# Side-Chain Changes at a Nanobody Interface with an Rv3235 Family Protein

The target is an Rv3235 family protein from *Arthrobacter*, possibly a single domain of it. The site sets a mixed chemical problem. Nonpolar helix side chains and an exposed tryptophan call for greasy partners, while nearby arginines carry positive charge and a neighbouring stretch of backbone offers hydrogen bonds. A binder has to satisfy all three at once. Every structure and every binding outcome below comes from computation; none has been measured.

Target sequence: MSQLKGQVHRLVQAIMEALNGSRPLQQLSRWMEPELFASLQLRRALVQESQEHFGRSRPSPYADAHVQSVHAQCPTSQIVEATAVVRCRKRTRAVAIRMEARRTSWIVTALEIG

Starting nanobody sequence: QVQLQESGGGLVQAGDSLRLSCTTSGSILSNYNTGWFRQAPGEEREFGASIFTSGPIIYADSVKGRFTISRDNAKNTVYLQMNSLKAEDTAVYYCAAVEAFPDSVFDDEDYWGQGTQVTVSS

The predicted pose of the binder on its target:
């Protein structure tokens, strides 16, 4: 459990960094379902478009993101469901994440950013 | 640097059992998910079985009930017990390792052994 919580912590931190532009999004592609990765690509593109049009008047909603805590459960031995508390510059967010054990890796299959 | 060495392959008859071993460099099994893949001539590499550091064991449908994966951390070795072998199980069997909980999402390389041949004759 503690190692899974640590991986969730690092993965959520990396997701938030990719969304705020401080990490290459491509680094995440092998860790998630292709459709989910595509949705993150779109979300990042929309944030980048807003930054180009409005500059500092609309800072990234994910600026200065830091994962503060993770609560995780294993409904089965092959499924992890977790919630991370993430402090961003503007507010604290809850990030819900689901992972499945597939072949040799834990793969993100669902993600909800509050 | 992770190094993997398979052993235990050979020529057997259908219905026989065979046990493959994958010995790893250093004491890595606590930090790596490991598994067995196989590749028949002219075919793509196929997932067979895996064992996660956190406990899960995954089998491909084609081997469920006949193959059992296990590990011995003290010996740095992962085993594949193959029972009720069929001609269709003829392949080169590869051991693979993937860091289970990488400290960075971008430091995860897959490591592969060189393979061991299993031939099942009728």
């Amino acid at each position: 459990m503690s190692q899974l919580k640590g991986q969730v912590h690092r993965l959520v931190q990396a997701i938030m960094e990719a969304l705020n532009g401080s990490r290459p999004l491509q680094q995440l592609s092998r860790w998630m379902e292709p459709e989910l990765f595509a949705s993150l690509q779109l979300r990042r593109a929309l944030v980048q478009e807003s930054q180009e049009h409005f500059g500092r008047s609309r800072p990234s909603p994910y600026a200065d993101a830091h994962v503060q805590s993770v609560h995780a459960q294993c409904p089965t031995s092959q499924i992890v469901e977790a919630t991370a508390v993430v402090r961003c510059r503007k507010r604290t967010r809850a990030v819900a994440i689901r992972m499945e054990a597939r072949r040799t890796s834990w793969i993100v299959t669902a993600l909800e950013i509050g | 640097q992770v190094q993997l060495q398979e052993s235990g392959g050979g020529l057997v008859q259908a219905g026989d059992s065979l046990r493959l071993s994958c010995t790893t460099s250093g004491s890595i099994l606590s930090n790596y998910n490991t598994g067995w893949f196989r590749q028949a001539p002219g075919e793509e590499r196929e997932f067979g079985a895996s064992i996660f550091t956190s406990g899960p064991i995954i089998y491909a449908d084609s081997v469920k009930g006949r193959f059992t994966i296990s590990r011995d951390n003290a010996k740095n070795t992962v085993y594949l017990q193959m029972n009720s072998l069929k001609a269709e199980d003829t392949a080169v069997y590869y051991c693979a390792a993937v860091e289970a909980f990488p400290d960075s999402v971008f430091d995860d390389e897959d490591y592969w052994g060189q393979g061991t041949q299993v031939t099942v004759s009728s």

Residues are numbered sequentially along each chain. In the starting model, binder Phe52 in CDR2 covers the target's 101–106 segment, binder Asn33 in CDR1 reaches the backbone of target Thr104, and CDR3 lies across the helices and the loop holding target Arg30 and Trp31. Each variant is compared with the running best, which at first is this starting design.

## 1. N33S

If the binder takes on N33S, its engagement with the target is predicted to be enhanced, and the mutation is carried forward. Asn33 hydrogen-bonds through its side chain to the backbone of target Thr104. Ser33 keeps that bond and also packs against Thr104, as do binder Phe47 and Ser50. Binder Asp110 loses its salt bridge to target Arg30, though Asp108 still holds one. The smaller serine probably allows a closer fit.

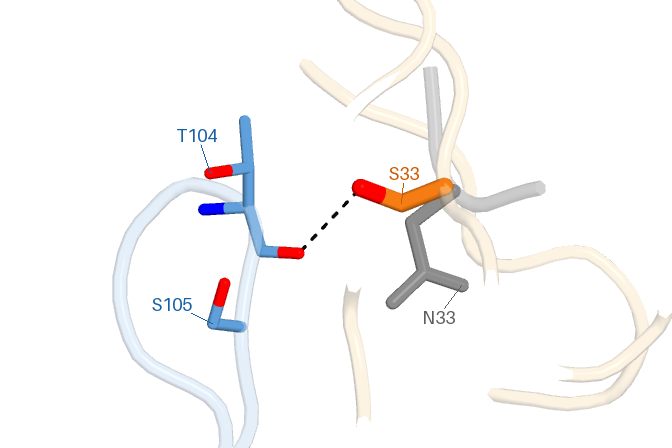
N33S beside target Thr104 and Ser105, with the old side chain in gray, the new one in orange and target residues in blue. Dashes in these pictures mark polar contacts in a single prediction; the text counts only contacts that most of the models share.

## 2. P56A

The P56A variant shows no predicted gain and no loss, so the running best keeps Pro56. This CDR2 proline rests on target Ala101 and Trp106; Ala56 touches Ser77 and Gln78 instead. One modest set of contacts replaces another, which may be why the prediction hardly moves.

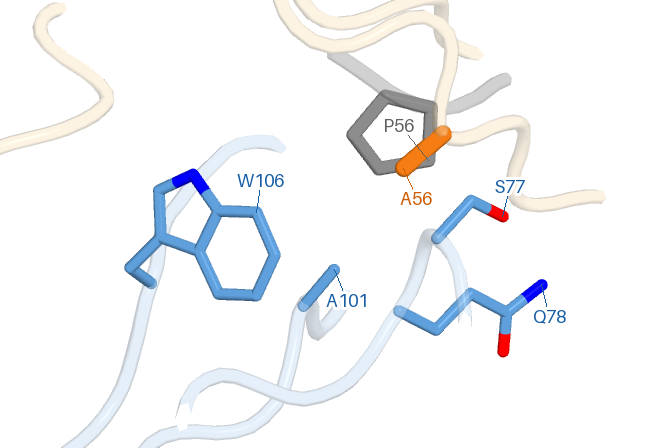
P56A in CDR2, with target Ser77, Gln78, Ala101 and Trp106.

## 3. F52L

For this binder, F52L is predicted to hinder binding, and Phe52 stays. The phenylalanine lies over target Ala101, Arg103, Thr104, Ser105 and Trp106. Leu52 keeps all of these except Arg103, while Phe47 loses its packing on Thr104 and Glu99 its backbone hydrogen bond to Arg30. A likely reason is that leucine lacks the broad, flat ring that covers this surface.

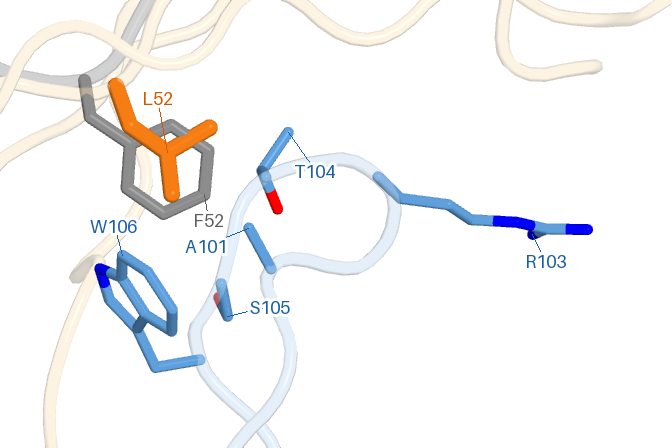
F52L over target residues Ala101, Arg103, Thr104, Ser105 and Trp106.

## 4. F101Y/F106W/D108S

For the F101Y/F106W/D108S variant, predicted affinity relative to the running best falls a long way; none of the three is kept. In CDR3, Phe101 packs among target Gln7, Val8, Leu11, Met99 and Trp106, but Tyr101 moves to Gln3 and Leu4. Phe106 touches Ala14, Arg23, Gln27 and Leu28, of which Trp106 in the binder retains only Arg23. Ser108 gives up the salt bridge to Arg30, although Asp110 forms one. Ser33 also loses Thr104. The loop seems to have shifted as a whole, so no single mutation can be blamed.

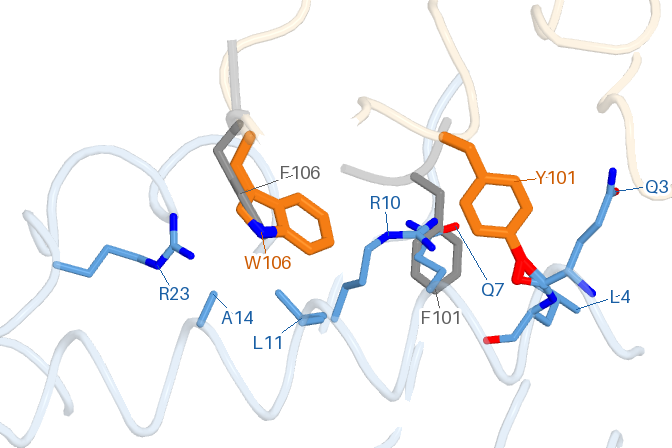
F101Y and F106W near target Gln3, Leu4, Gln7, Arg10, Leu11, Ala14 and Arg23, with the old binder laid onto the new pose.

## 5. A100L/F106Q

A100L/F106Q in the binder: by prediction, likely a poorer binder than the running best, which is left unchanged. Leu100 keeps the backbone-to-backbone hydrogen bond with target Trp106, packs on that residue and adds a backbone hydrogen bond to Trp31. Gln106, however, has no lasting contact where Phe106 met Ala14, Arg23, Gln27 and Leu28. Polar glutamine probably suits this partly nonpolar patch less well, but the two effects are not separated.

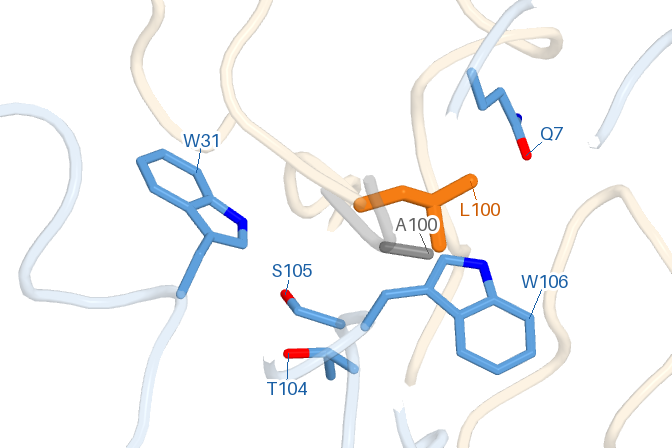
A100L near target Gln7, Trp31, Thr104, Ser105 and Trp106.

## 6. S33G

Quick pass on S33G: it seems to hurt predicted binding, so Ser33 remains. Glycine has no side chain to hydrogen-bond to the backbone of target Thr104 or to pack on it, and both contacts vanish. As the only mutation here, it suggests that the serine side chain itself matters.

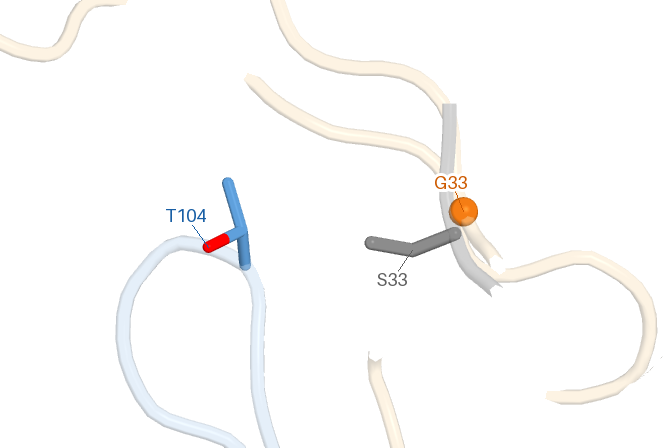
S33G beside target Thr104.

## 7. F52N/E99R/F106S

If the binder takes on F52N/E99R/F106S, its engagement with the target is predicted to be severely impaired, and the running best stands. Asn52 makes only slight contact with target Thr104 and Trp106, and Ser106 grazes Gln27. Arg99 still packs on Trp31 but loses its backbone hydrogen bond to Arg30, possibly because two positive charges now sit close together. A new salt bridge from Asp110 to Arg30 does not make up for this. The three contributions remain entangled.

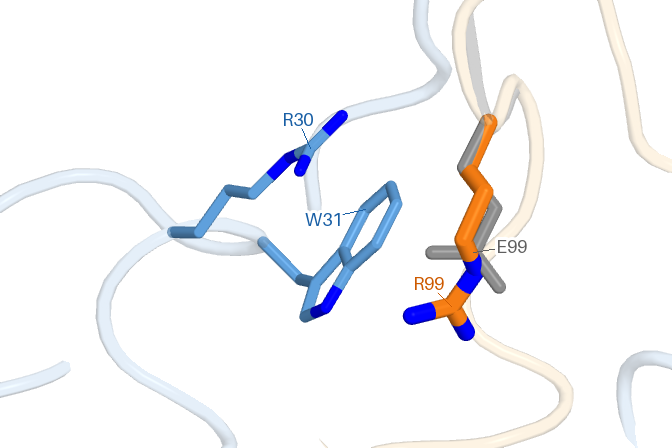
E99R in CDR3, with target Arg30 and Trp31.

## 8. F52P/V98I/S104D

The F52P/V98I/S104D variant is predicted to bind the target worse and is dropped. Pro52 has no lasting contact in place of Phe52's wide coverage. Ile98 packs on target Thr104 just as Val98 does, and Asp104, like Ser104, only skims Arg10 and Arg23. Ser33 also loses its hydrogen bond to Thr104. The missing aromatic ring is the most visible change, though the mutations are not tested apart.

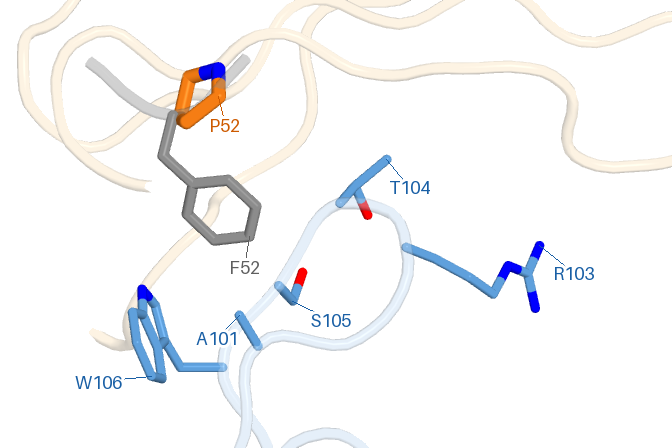
F52P near target Ala101, Arg103, Thr104, Ser105 and Trp106.

## 9. S33N/F52L/F106G

For this binder, S33N/F52L/F106G is predicted to hinder binding, and nothing is carried forward. Asn33 keeps both the hydrogen bond and the packing at target Thr104. Leu52 again loses Arg103, and Gly106 leaves the helix patch without a side chain. New hydrogen bonds from Thr53 to Gln7 and from Ser54 to Trp106 do not rescue the prediction. Lost nonpolar coverage is a plausible cause, shared between positions 52 and 106.

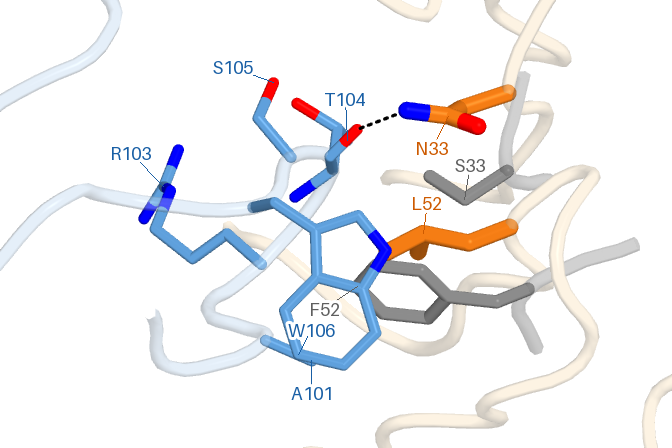
F52L and S33N with target Ala101, Arg103, Thr104, Ser105 and Trp106.

## 10. S33Y

For the S33Y variant, predicted affinity relative to the running best falls sharply; Ser33 stays. The model does not settle on a trustworthy placement for this complex, so its individual contacts should not be read. Serine fits snugly against target Thr104, and the far larger tyrosine probably has no room there.

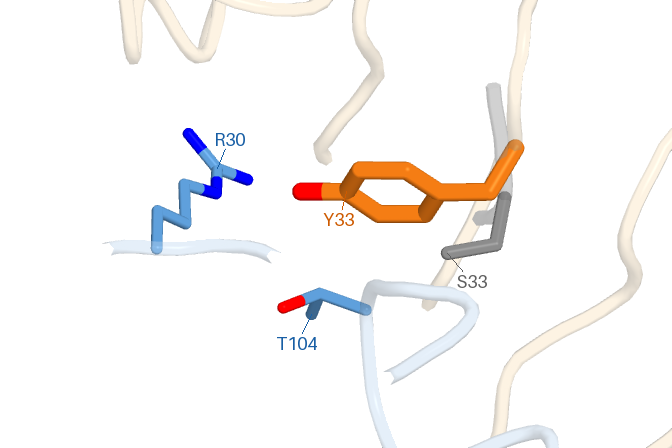
S33Y near target Arg30 and Thr104.

## 11. D108V

D108V in the binder: predicted to be on par with the running best, which keeps Asp108. The aspartate forms a salt bridge with target Arg30. Val108 packs on Arg30 and Trp31 instead, while Asp110 takes up a salt bridge to the same arginine. That substitution of one acid for another may explain the level result.

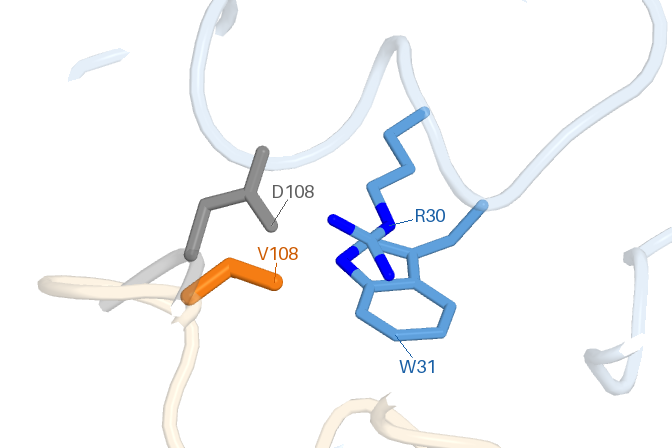
D108V beside target Arg30 and Trp31.

## 12. P102I

Quick pass on P102I: it seems binding-neutral in the prediction, so Pro102 is retained. Both residues pack on target Trp31; Ile102 adds Leu11, and binder Asn31 gains a hydrogen bond to Gln7. The contacts do not explain why these additions bring no benefit.

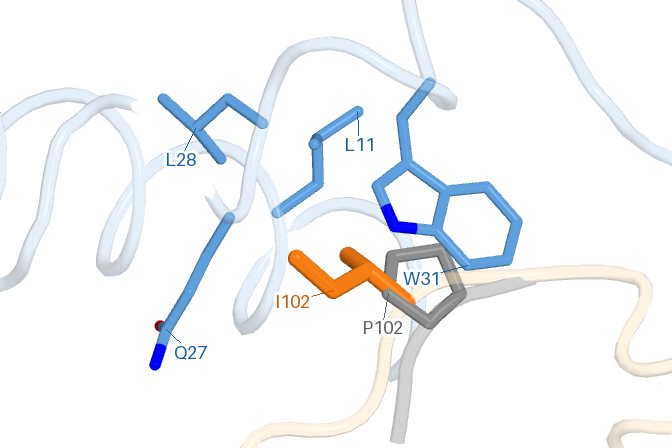
P102I with target Leu11, Gln27, Leu28 and Trp31.

## 13. V98Y

If the binder takes on V98Y, its engagement with the target is predicted to be strongly impaired, and Val98 stays. Tyr98 still packs on target Thr104, but Ser33 loses both its hydrogen bond and its packing there, and Ser50 loses its packing too. The bulky ring probably crowds out these smaller neighbours.

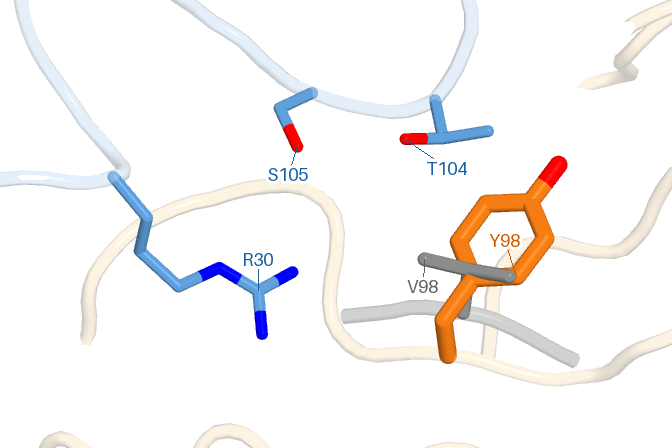
V98Y near target Arg30, Thr104 and Ser105.

## 14. D110Q

The D110Q variant shows no predicted gain and no loss, and the running best is unchanged. Asp110 makes only slight contact with target Arg30 in this model, and Gln110 makes none that lasts. With Asp108 still bridging Arg30, the second acid is perhaps not essential here.

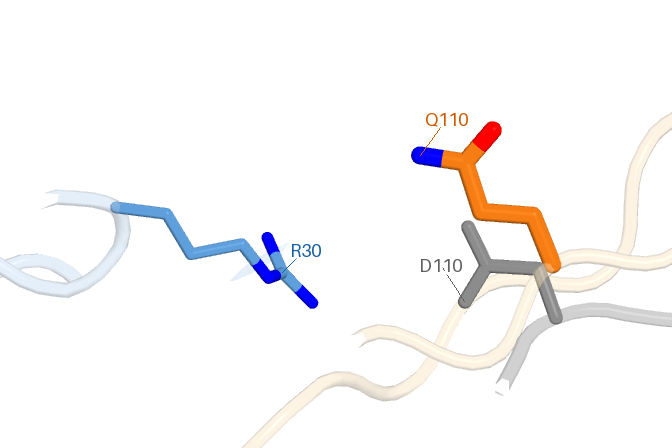
D110Q beside target Arg30.

## 15. N31D/V98I

For this binder, N31D/V98I is predicted to help binding, and both mutations join the running best. In CDR1, Asn31 only brushes target Gln7, whereas Asp31 hydrogen-bonds to it. Ile98 packs on Thr104 as Val98 did, and Asp110 regains a salt bridge to Arg30. The added polar contacts may contribute, but the pair cannot be split.

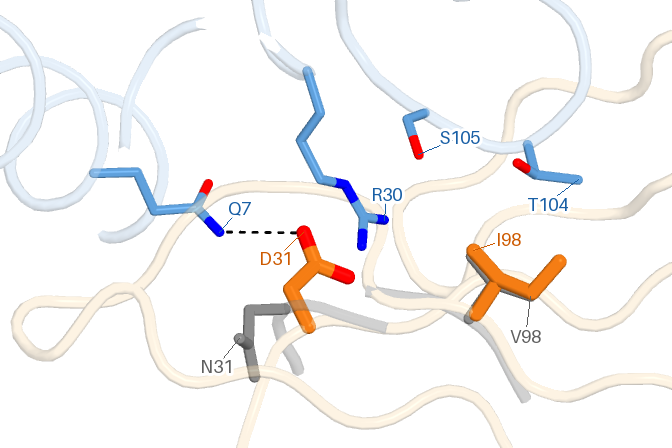
V98I and N31D with target Gln7, Arg30, Thr104 and Ser105.

## 16. S54Y/I58F

For the S54Y/I58F variant, predicted affinity relative to the running best falls, so Ser54 and Ile58 remain. Tyr54 makes only slight contact with target Gln3 and Trp106. Phe58 keeps Ala101 and Arg103 but drops Gln78. Asp31 gains a salt bridge to Arg10, while Phe37 and Phe47 both lose Thr104. With gains and losses this mixed, the contacts give no clear reason.

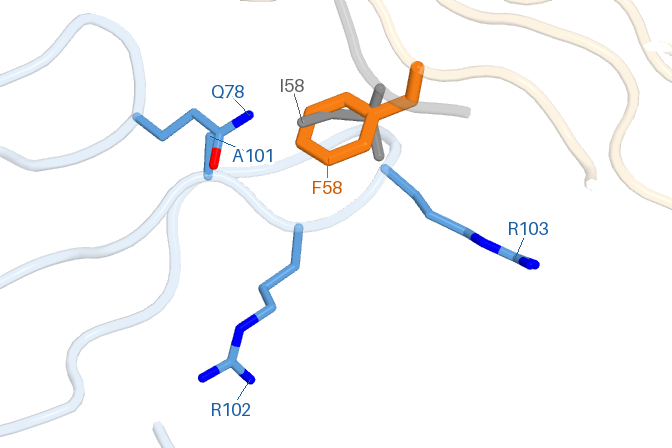
I58F near target Gln78, Ala101, Arg102 and Arg103.

## 17. P56L/I58F/E99P

P56L/I58F/E99P in the binder: by prediction, likely a better binder than the running best, and all three are carried forward. Leu56 exchanges target Ala101 and Trp106 for Gln78. Phe58 holds Gln78, Ala101 and Arg103, as Ile58 did. Pro99 loses the backbone hydrogen bond to Arg30 but keeps the one to Ser105 and its packing on Trp31, which Asp108 now also touches. Several contacts disappear elsewhere, so the contact pattern does not show where the gain arises.

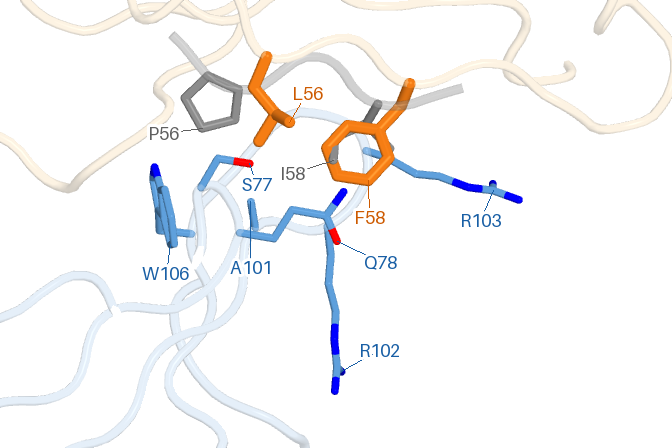
I58F and P56L with target Ser77, Gln78, Ala101, Arg102, Arg103 and Trp106.

## 18. I28S/S54Y/S104P

Quick pass on I28S/S54Y/S104P: it seems to hurt predicted binding, and the running best stays as it is. Position 28 has no lasting contact either way. Tyr54 hydrogen-bonds to the backbone of target Ser77 and packs on Ser77 and Trp106. Pro104 packs on Leu11, Ala14 and Leu28, but Phe106 loses Leu11 and Ala14. Proline may be taking nonpolar surface that the phenylalanine had covered, though the mutations are not isolated.

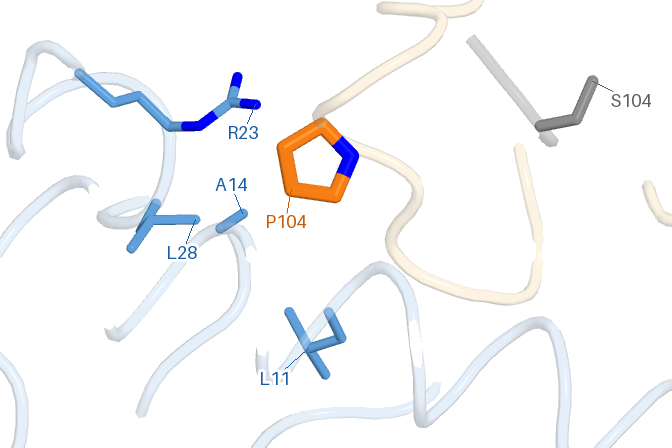
S104P near target Leu11, Ala14, Arg23 and Leu28, with the old binder laid onto the new pose.

## 19. F52L

If the current binder takes on F52L, its engagement with the target is predicted to be severely impaired, and Phe52 is kept. Leu52 now packs only on target Thr104, losing Ala101, Arg103, Ser105 and Trp106. Asp31 also loses its hydrogen bond to Gln7, and Phe58 trades Gln78 for Arg102. The aromatic ring again appears to be what spans this surface.

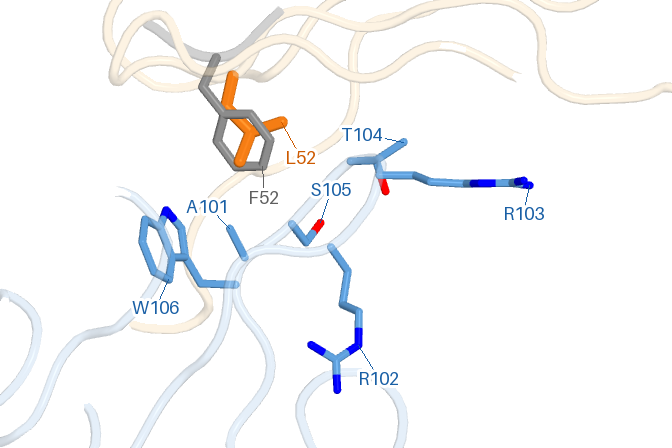
F52L with target Ala101, Arg102, Arg103, Thr104, Ser105 and Trp106.

## The best design and what the target wants

The overall best is the variant from section 17, which carries N31D, N33S, P56L, I58F, V98I and E99P. It is predicted to bind far better than the starting design.

Best design sequence: QVQLQESGGGLVQAGDSLRLSCTTSGSILSDYSTGWFRQAPGEEREFGASIFTSGLIFYADSVKGRFTISRDNAKNTVYLQMNSLKAEDTAVYYCAAIPAFPDSVFDDEDYWGQGTQVTVSS

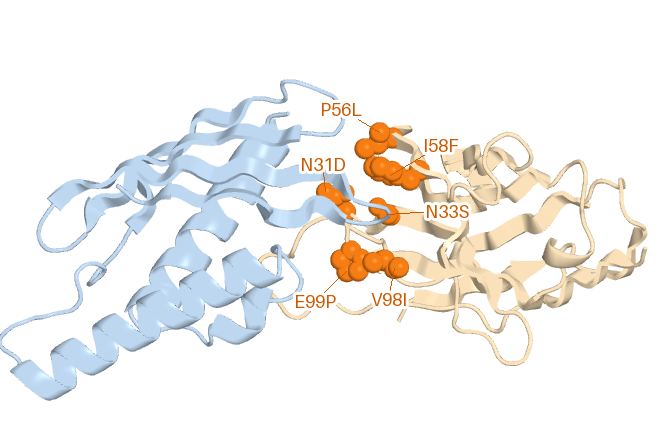
The whole final complex, with the target in pale blue, the binder in pale orange and the side chains that differ from the start as orange spheres.

The predictions favor a large aromatic side chain at binder position 52, spread over target residues 101–106. Leucine alone fails there twice, and asparagine and proline appear only in losing combinations. Position 33 favors a small side chain that can hydrogen-bond to the backbone of target Thr104: serine outranks asparagine, glycine loses the contact, and tyrosine is probably too big. Position 98, next door, favors a compact nonpolar residue; tyrosine does badly, while isoleucine appears in one winning and one losing combination.

In CDR3, Phe106 covers the nonpolar helix patch around target Ala14 and Leu28. Every replacement tried there loses, but always alongside other mutations, so the case for keeping phenylalanine is strong rather than proven. Phe101 has similar but thinner support.

Target Arg30 favors a nearby acid. Either Asp108 or Asp110 can be replaced singly at no predicted cost, but losing both is untested. Positive charge at position 99 is best avoided, with the caution that arginine was tried only in a combination. Positions 56 and 102 look tolerant, and Phe58 succeeds or fails depending on its companions. Overall, the predictions favor keeping the aromatic anchors, keeping residues small around Thr104, and testing combined mutations one at a time before crediting any of them.